Client: My target is the bacterial flagellar secretion chaperone FliS: MKKNPFQKYKNTSVESASREKLLLMMYEGAIKYVKKALLAIENQNIAERGMNVGYAYDVIMELNNTLNHEVGGEVAKNLEQLYLFMTTELIKANINADKEKLQSVLKILETLYDGWVQAIEKLKKEATAS

My starting nanobody is: QVQLVESGGGLVQAGGSLRLSCAASRRLSSRYDTAWFRQAPGKEREFVAKIGRRRGYTTYGDSVKGRFTISRDNAEYLVYLQMDSLKPEDTAVYYCAAGMFYVGLEDPDDAEYWGQGTQVTVSS

Computed backbone of the complex, before any changes:
Amino acid sequence: MKKNPFQKYKNTSVESASREKLLLMMYEGAIKYVKKALLAIENQNIAERGMNVGYAYDVIMELNNTLNHEVGGEVAKNLEQLYLFMTTELIKANINADKEKLQSVLKILETLYDGWVQAIEKLKKEATAS
Amino acid sequence: QVQLVESGGGLVQAGGSLRLSCAASRRLSSRYDTAWFRQAPGKEREFVAKIGRRRGYTTYGDSVKGRFTISRDNAEYLVYLQMDSLKPEDTAVYYCAAGMFYVGLEDPDDAEYWGQGTQVTVSS
């Protein structure tokens, strides 16, 4: 049986749908802010870089603050470690205008986002087949 | 339920100034940013300015940068738009908007709450 770690955050139908949409919106926001920070590096715009890194940092910390460690167990712990790693990399990237660190953060965010999208689609498919 | 109420609109001559205010019917959480948008006759709603709740970052549309200043009075939970060096092209209905900080709030579709708008008319 194949485990999808994001399935542990499933909840009841109406509240789960609202929480799932909020979760995806936060990932989309973080991704957008990191992409804008990358563009700011290309444009040599220090103020725009700092603003977008700050917003990305805040979104990732909000994701971290919403983790349910009682339900999520080891998955929640692993996500916390990834979120804190990303916020550290964002700080370092902003100090040195480090494009590669921002790209690493972006890749992690996109990977997690895709995982959530697939898990949510699978849950919707299972609900309608019942 | 949150209502946003704009005030301070009116008629002013080119080169003049106006200060718009936005009040919320109840205190919004720190997750909400506040922005001003405007809509001129026959045009789409345009981003004007945004102020972040948590960090206080401000963002301006290109057409108003250097002339408009967005600010916040945390004690009275008010957001202001100071409009200086007004031009006839600034004539529009100005809308206060609020939305979650992770949506960006520079696109009208990002807004969760809207005010009813206040008319600003700049005569030549």

How does it sit?

Consultant: Every structure and binding change here is a computer prediction, not a laboratory measurement. Numbering runs sequentially along each chain.

The nanobody lies against target helices. Its Arg31 in CDR1 and Arg54 in CDR2 form salt bridges with target Glu62, and its Arg55 with target Asp58. Binder Asp33 hydrogen-bonds to target Tyr55, while binder Tyr57 rests on that ring and target Met51. In CDR3, Phe101 and Tyr102 cover a largely hydrophobic patch, and the backbone hydrogen-bonds to target Lys32 and Tyr33.

Client: Do G52A, Y57I and V103T render the binder less effective?

Consultant: Binder Gly52 grazes target Tyr55, Tyr57 covers target Met51 and Tyr55, and Val103's backbone bonds to target Lys32. Yes, far less effective in the prediction. No reliable pose emerges, so the cause is unclear.

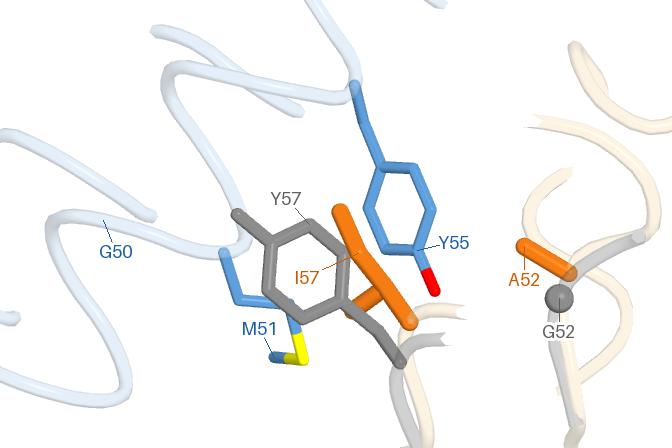
Y57I and G52A beside target Gly50, Met51 and Tyr55, with old side chains gray, new ones orange and target residues blue. Throughout, dashed lines are the polar contacts of just the one model drawn; the text counts only contacts that most of the models share.

Client: I'm curious whether Y57Q, F101Y and G104R are predicted to leave the target bound more firmly.

Consultant: Binder Tyr57 and Phe101 share target Tyr55, with Phe101 also on target Asp58 and Val59; Gly104's backbone bonds to target Tyr33. No, far less firmly, as modelled. The pose shifts: Arg104 pairs with target Glu48 and Tyr101 bonds to target Glu62, but Gln57 finds no stable partner and binder Asp33 and Arg54 lose their bonds. The gains apparently cannot compensate.

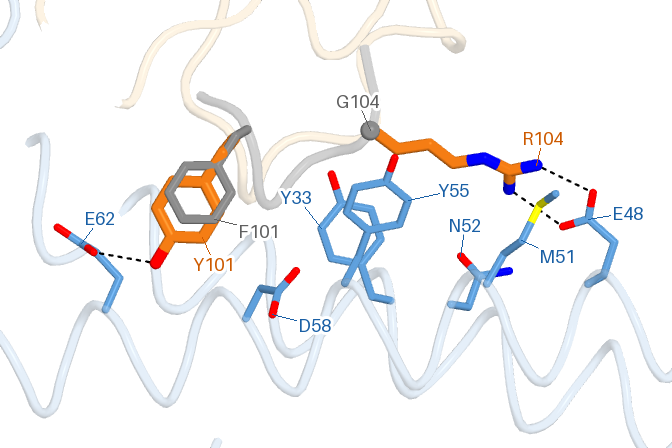
F101Y and G104R near target Tyr33, Glu48 and Glu62, with the old binder overlaid on the new pose.

Client: Do G52I and G104F make a better binder?

Consultant: The first glycine brushes target Tyr55; the second bonds through its backbone to target Tyr33. No, a far worse one is predicted, without a dependable pose. Either larger side chain might crowd the interface or restrict its loop.

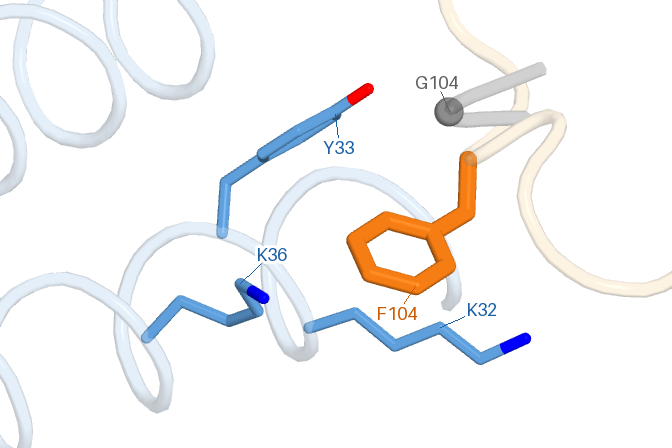
G104F beside target Lys32, Tyr33 and Lys36.

Client: Y57R, V103A and E106I: good idea or bad?

Consultant: Binder Tyr57 lies on target Met51 and Tyr55, Val103 bonds to target Lys32, and Glu106 skims target Lys36. Bad idea; predicted binding drops steeply. The placement is too uncertain to blame any one swap.

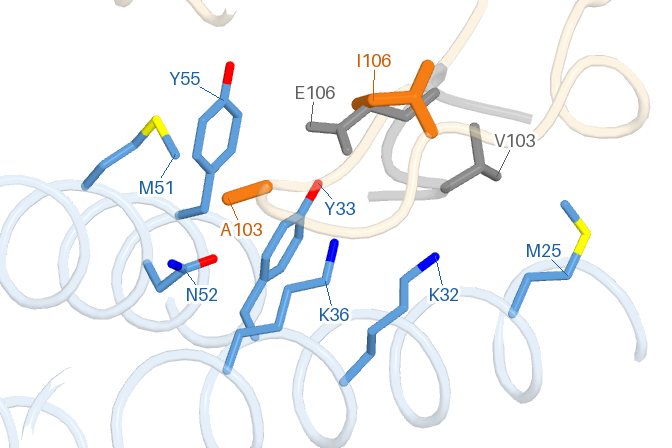
V103A and E106I near target Lys32, Tyr33 and Lys36, overlaid on the earlier pose.

Client: Do R55Y, T58M and F101H weaken predicted binding?

Consultant: Binder Arg55 pairs with target Asp58, Thr58 grazes target Met51, and Phe101 covers target Tyr55, Asp58 and Val59. Yes, modelled binding is much weaker, with no trustworthy pose. Removing a charge and making a packing ring more polar could both hurt.

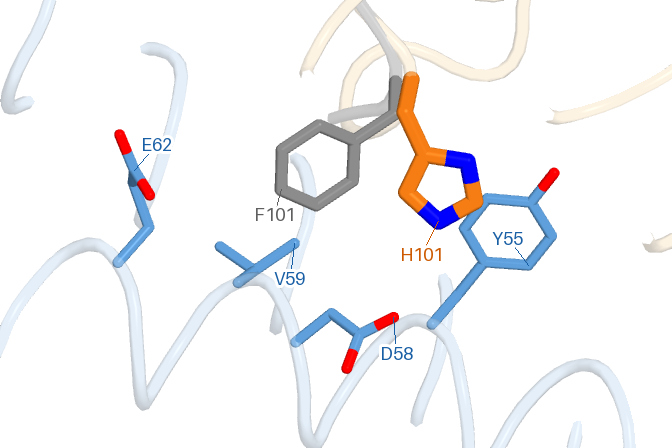
F101H among target Tyr55, Asp58, Val59 and Glu62, overlaid on the earlier pose.

Client: Is a candidate with R31D, K50V and R54E expected to hold the target more firmly?

Consultant: Both binder arginines pair with target Glu62, while Lys50 lightly meets target Tyr55. No, far less firmly, by prediction. The pose is unresolved, but carboxylates facing an acidic patch would plausibly be repelled.

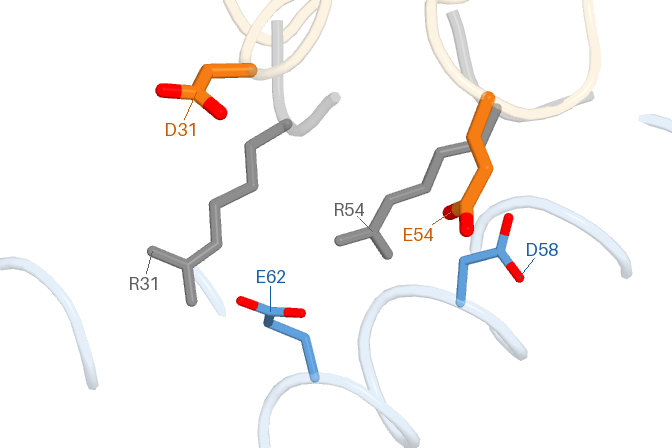
R54E and R31D near target Asp58 and Glu62, overlaid on the earlier pose.

Client: Do R31K, R54K and G104L improve the binder?

Consultant: These replace the same partners of target Glu62, plus the glycine bonded to target Tyr33. Yes, predicted binding improves, and this candidate becomes the current lead, carrying all three swaps forward.

Lys31 keeps the bridge to target Glu62, while Lys54 switches to target Asp58. Leu104 retains the backbone bond and nestles against target Lys32, Tyr33 and Lys36, though Val103's bond to target Lys32 goes. Leucine plausibly suits that ring and the lysines' hydrocarbon stems, but its contribution isn't isolated.

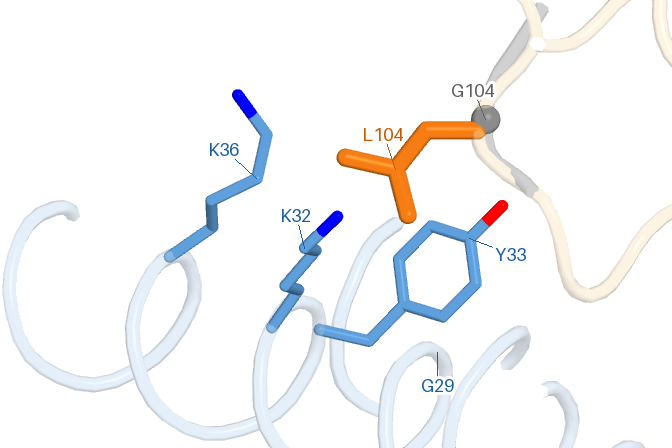
G104L among target Gly29, Lys32, Tyr33 and Lys36.

Client: D33Y, R55Q and T58A on that lead: good or bad?

Consultant: Binder Asp33 bonds to target Tyr55, Arg55 pairs with target Asp58, and Thr58 brushes target Met51. Bad; computed affinity falls sharply, and no clear pose forms. Losing the hydrogen bond or salt bridge may be responsible.

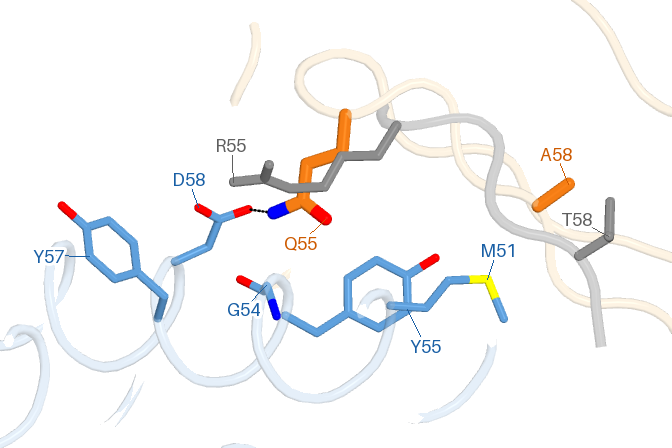
R55Q and T58A near target Met51, Gly54 and Asp58.

Client: Do D33S and L104Y make it less effective?

Consultant: Binder Asp33 holds target Tyr55, and Leu104 lies against target Lys32, Tyr33 and Lys36. Yes, it is predicted to be far less effective, without a settled pose. Serine may be too short, or tyrosine too bulky.

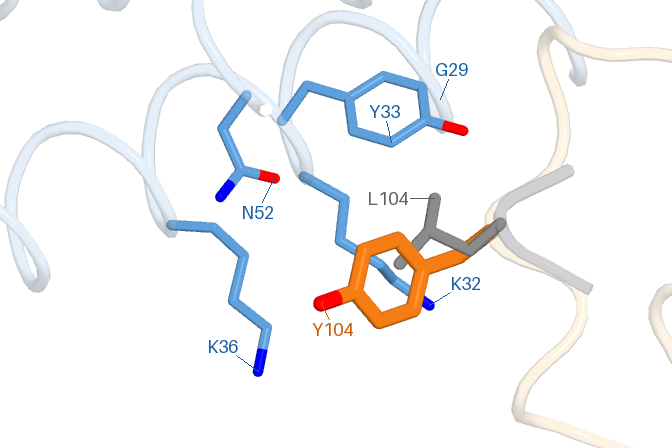
L104Y beside target Lys32, Tyr33 and Lys36.

Client: I wonder whether K54G, T59S and E106K give a firmer modelled hold than the current lead's.

Consultant: Binder Lys54 pairs with target Asp58; Thr59 and Glu106 just reach target Met51 and Lys36, respectively. No, the expected hold is much looser. The geometry is uncertain, but the swaps remove one attraction and may add repulsion near target Lys36.

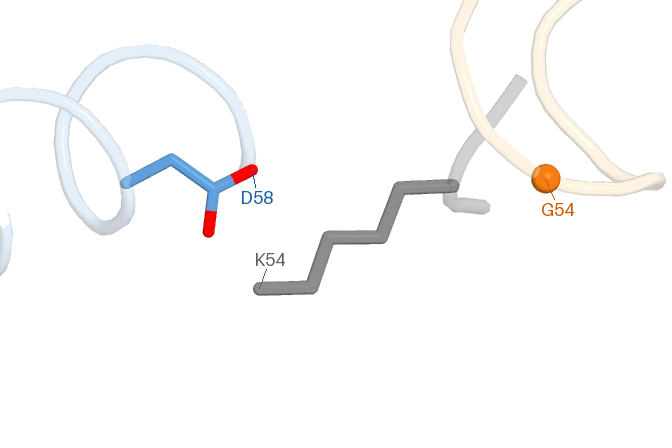
K54G beside target Asp58.

Client: Is a candidate with K54H, Y57L and E106W better?

Consultant: Binder Lys54 bridges to target Asp58, Tyr57 covers target Met51 and Tyr55, and Glu106 skims target Lys36. No, it is predicted to be far worse and cannot be placed reliably. Mostly neutral histidine may substitute poorly for lysine, among other possible causes.

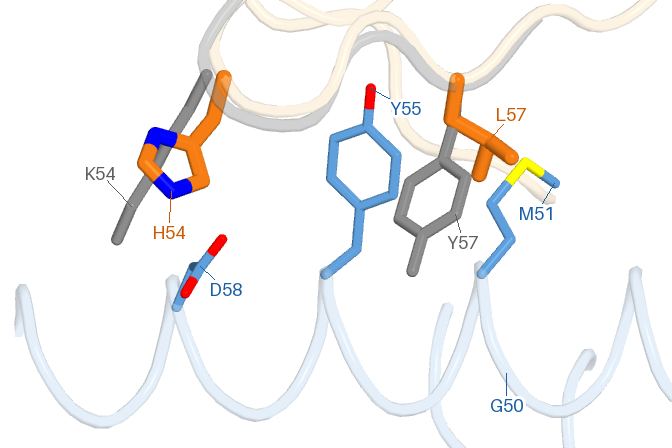
Y57L and K54H near target Met51, Tyr55 and Asp58, overlaid on the earlier pose.

Client: T58A with E106A: good idea or bad?

Consultant: Binder Thr58 and Glu106 only graze target Met51 and Lys36, respectively. Bad idea; predicted binding drops. Neither alanine keeps a consistent contact. Binder Arg53 gains a bridge to target Asp58, but binder Lys54 and Arg55 lose packing, suggesting that peripheral residues help seat the loops.

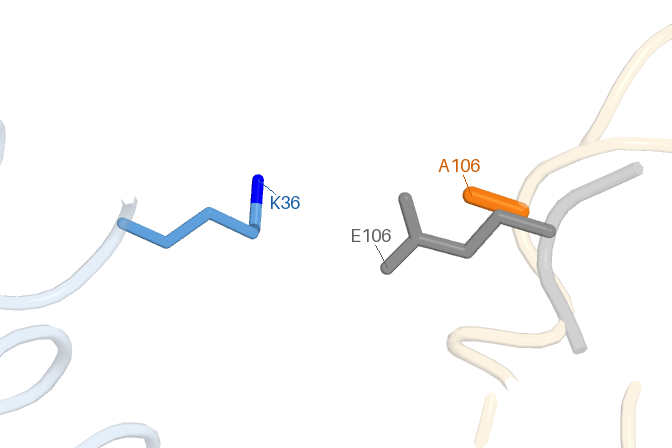
E106A beside target Lys36.

Client: Do K50Q, T59Y and Y102I impair computed binding?

Consultant: Binder Lys50 brushes target Tyr33 and Tyr55, Thr59 brushes target Met51, and Tyr102 rests on target Leu22, Met26 and Val59. Yes, severely in the prediction, leaving no convincing pose. Isoleucine may cover that hydrophobic patch less well than a ring.

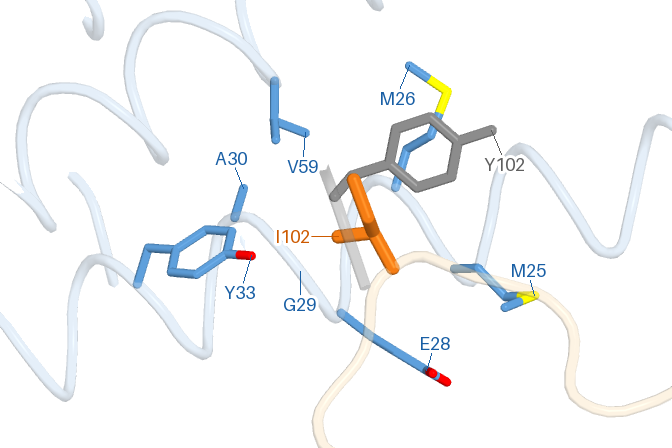
Y102I near target Met25, Met26 and Val59.

Client: Is the target predicted to be bound more firmly with Y57L and T58R?

Consultant: Binder Tyr57 sits on target Met51 and Tyr55, with Thr58 at the methionine's edge. No, much less firmly, as computed. Both replacements keep those partners, and binder Lys50 gains a bond to target Tyr33. However, Phe101 loses its packing against target Tyr55, and Lys54 against target Asp58. The ring at binder position 57 may support neighbouring contacts, though arginine could also be at fault.

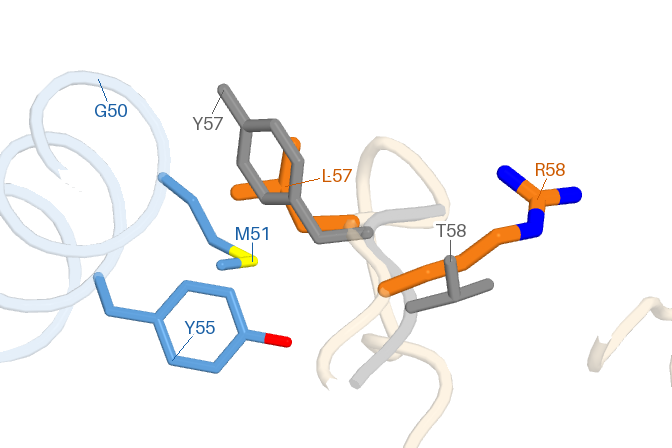
Y57L and T58R beside target Gly50, Met51 and Tyr55.

Client: Do T59I and F101Y make a better binder?

Consultant: Binder Thr59 grazes target Met51; Phe101 contacts target Tyr55, Asp58, Val59 and Glu62. No, a far worse one is predicted. Ile59 brushes target Lys36, while Tyr101 keeps most packing and adds hydrogen bonds to target Glu62 and Asp58's backbone. These contacts don't explain the loss, though burying a hydroxyl can be costly.

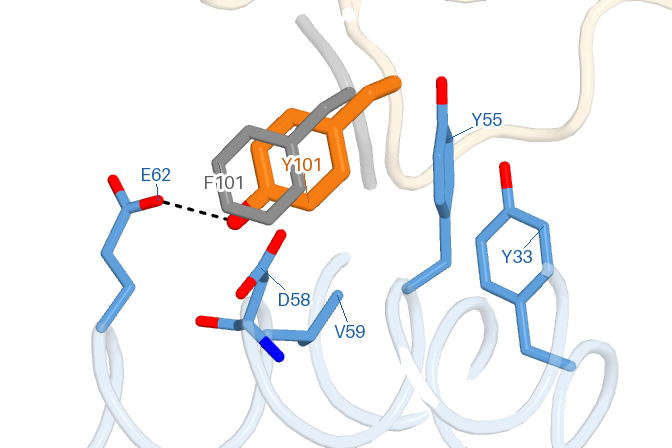
F101Y among target Tyr55, Asp58, Val59 and Glu62.

Client: K50P, Y57T and T59G: good or bad?

Consultant: Binder Tyr57 covers target Met51 and Tyr55, which Thr59 and Lys50 respectively touch lightly. Bad; modelled binding plunges, with no credible pose. Threonine offers less surface, and proline or glycine could unsettle the backbone.

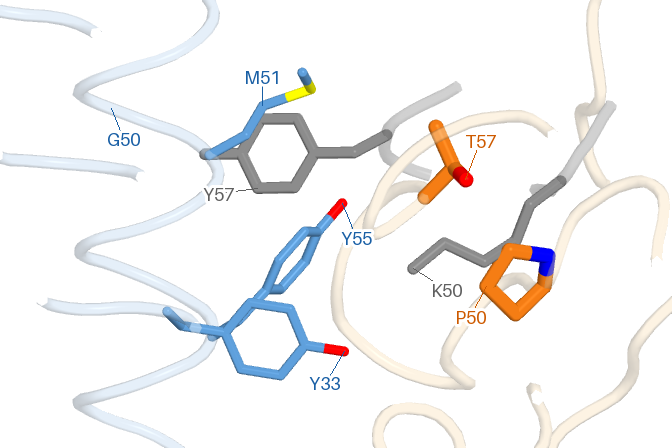
Y57T and K50P near target Tyr33, Met51 and Tyr55.

Client: Do Y57F and Y102W render the binder less effective?

Consultant: Binder Tyr57 meets target Met51 and Tyr55; Tyr102 meets target Leu22, Met26 and Val59. No, more effective by prediction, so both swaps enter the current lead.

Phe57 keeps its partners without a hydroxyl, and Trp102 extends its coverage to target Met25 and Glu62. Binder Arg53 gains a bridge to target Asp58, while binder Lys54 and Arg55 lose some packing. The larger indole may fill the hydrophobic patch better, though either swap could contribute.

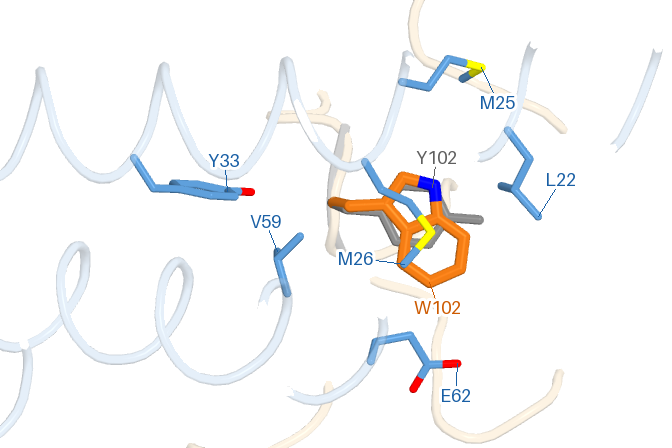
Y102W among target Leu22, Met25, Met26, Val59 and Glu62.

Client: I'm curious whether K54R, F57Y and V103M give a candidate expected to hold the target more firmly than the current lead does.

Consultant: Binder Lys54 pairs with target Asp58, Phe57 covers target Met51 and Tyr55, and Val103's backbone now bonds to target Tyr33. Yes, more firmly in the prediction, and all three swaps are kept.

The restored Arg54 and Tyr57 keep those partners, while Met103 reaches target Met25. Binder Arg55 settles against target Gly54 and Asp58, and Leu104's backbone bonds to target Tyr33. Binder Arg53's bridge and Trp102's contact with target Glu62 disappear. Methionine plausibly extends the hydrophobic surface, but the credit belongs to the set.

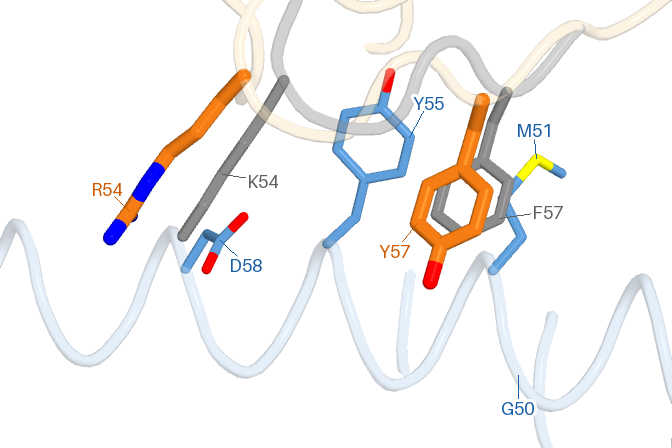
F57Y and K54R near target Met51, Tyr55 and Asp58.

Client: Which design is best overall?

Consultant: That last candidate: QVQLVESGGGLVQAGGSLRLSCAASRRLSSKYDTAWFRQAPGKEREFVAKIGRRRGYTTYGDSVKGRFTISRDNAEYLVYLQMDSLKPEDTAVYYCAAGMFWMLLEDPDDAEYWGQGTQVTVSS

It differs from the start by R31K, Y102W, V103M and G104L. Its predicted binding is far better, and its interface is confidently modelled.

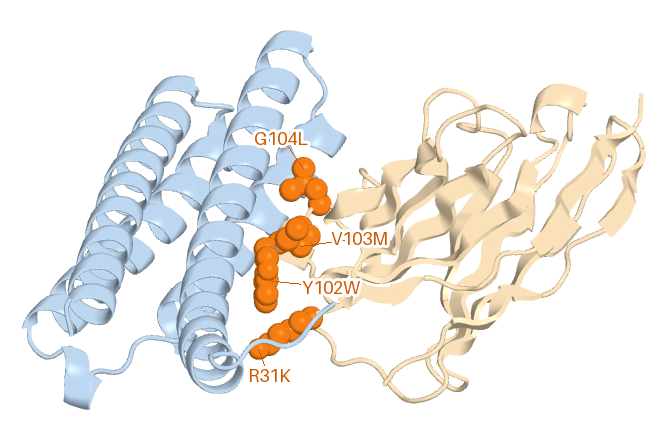
The whole final complex, target pale blue and binder pale orange, with side chains that differ from the start as orange spheres.

Client: What does this target want from a binder?

Consultant: The predictions favor a hydrophobic CDR3: Phe101 on target Tyr55 and Val59, Trp102 on target Leu22, Met25 and Met26, Met103 on target Met25, and Leu104 against target Tyr33 and the nearby lysines. They also favor positive side chains at binder positions 31, 54 and 55, facing target Asp58 and Glu62. Binder Asp33 and an aromatic ring at 57 suit target Tyr55, and binder Glu106 ends up paired with target Lys36.

They disfavor candidates that remove or reverse those charges, lose the ring at 57 or 102, make 101 more polar, enlarge Gly52, or put an aromatic or arginine at 104. Since the swaps come in groups, each of these preferences remains an inference.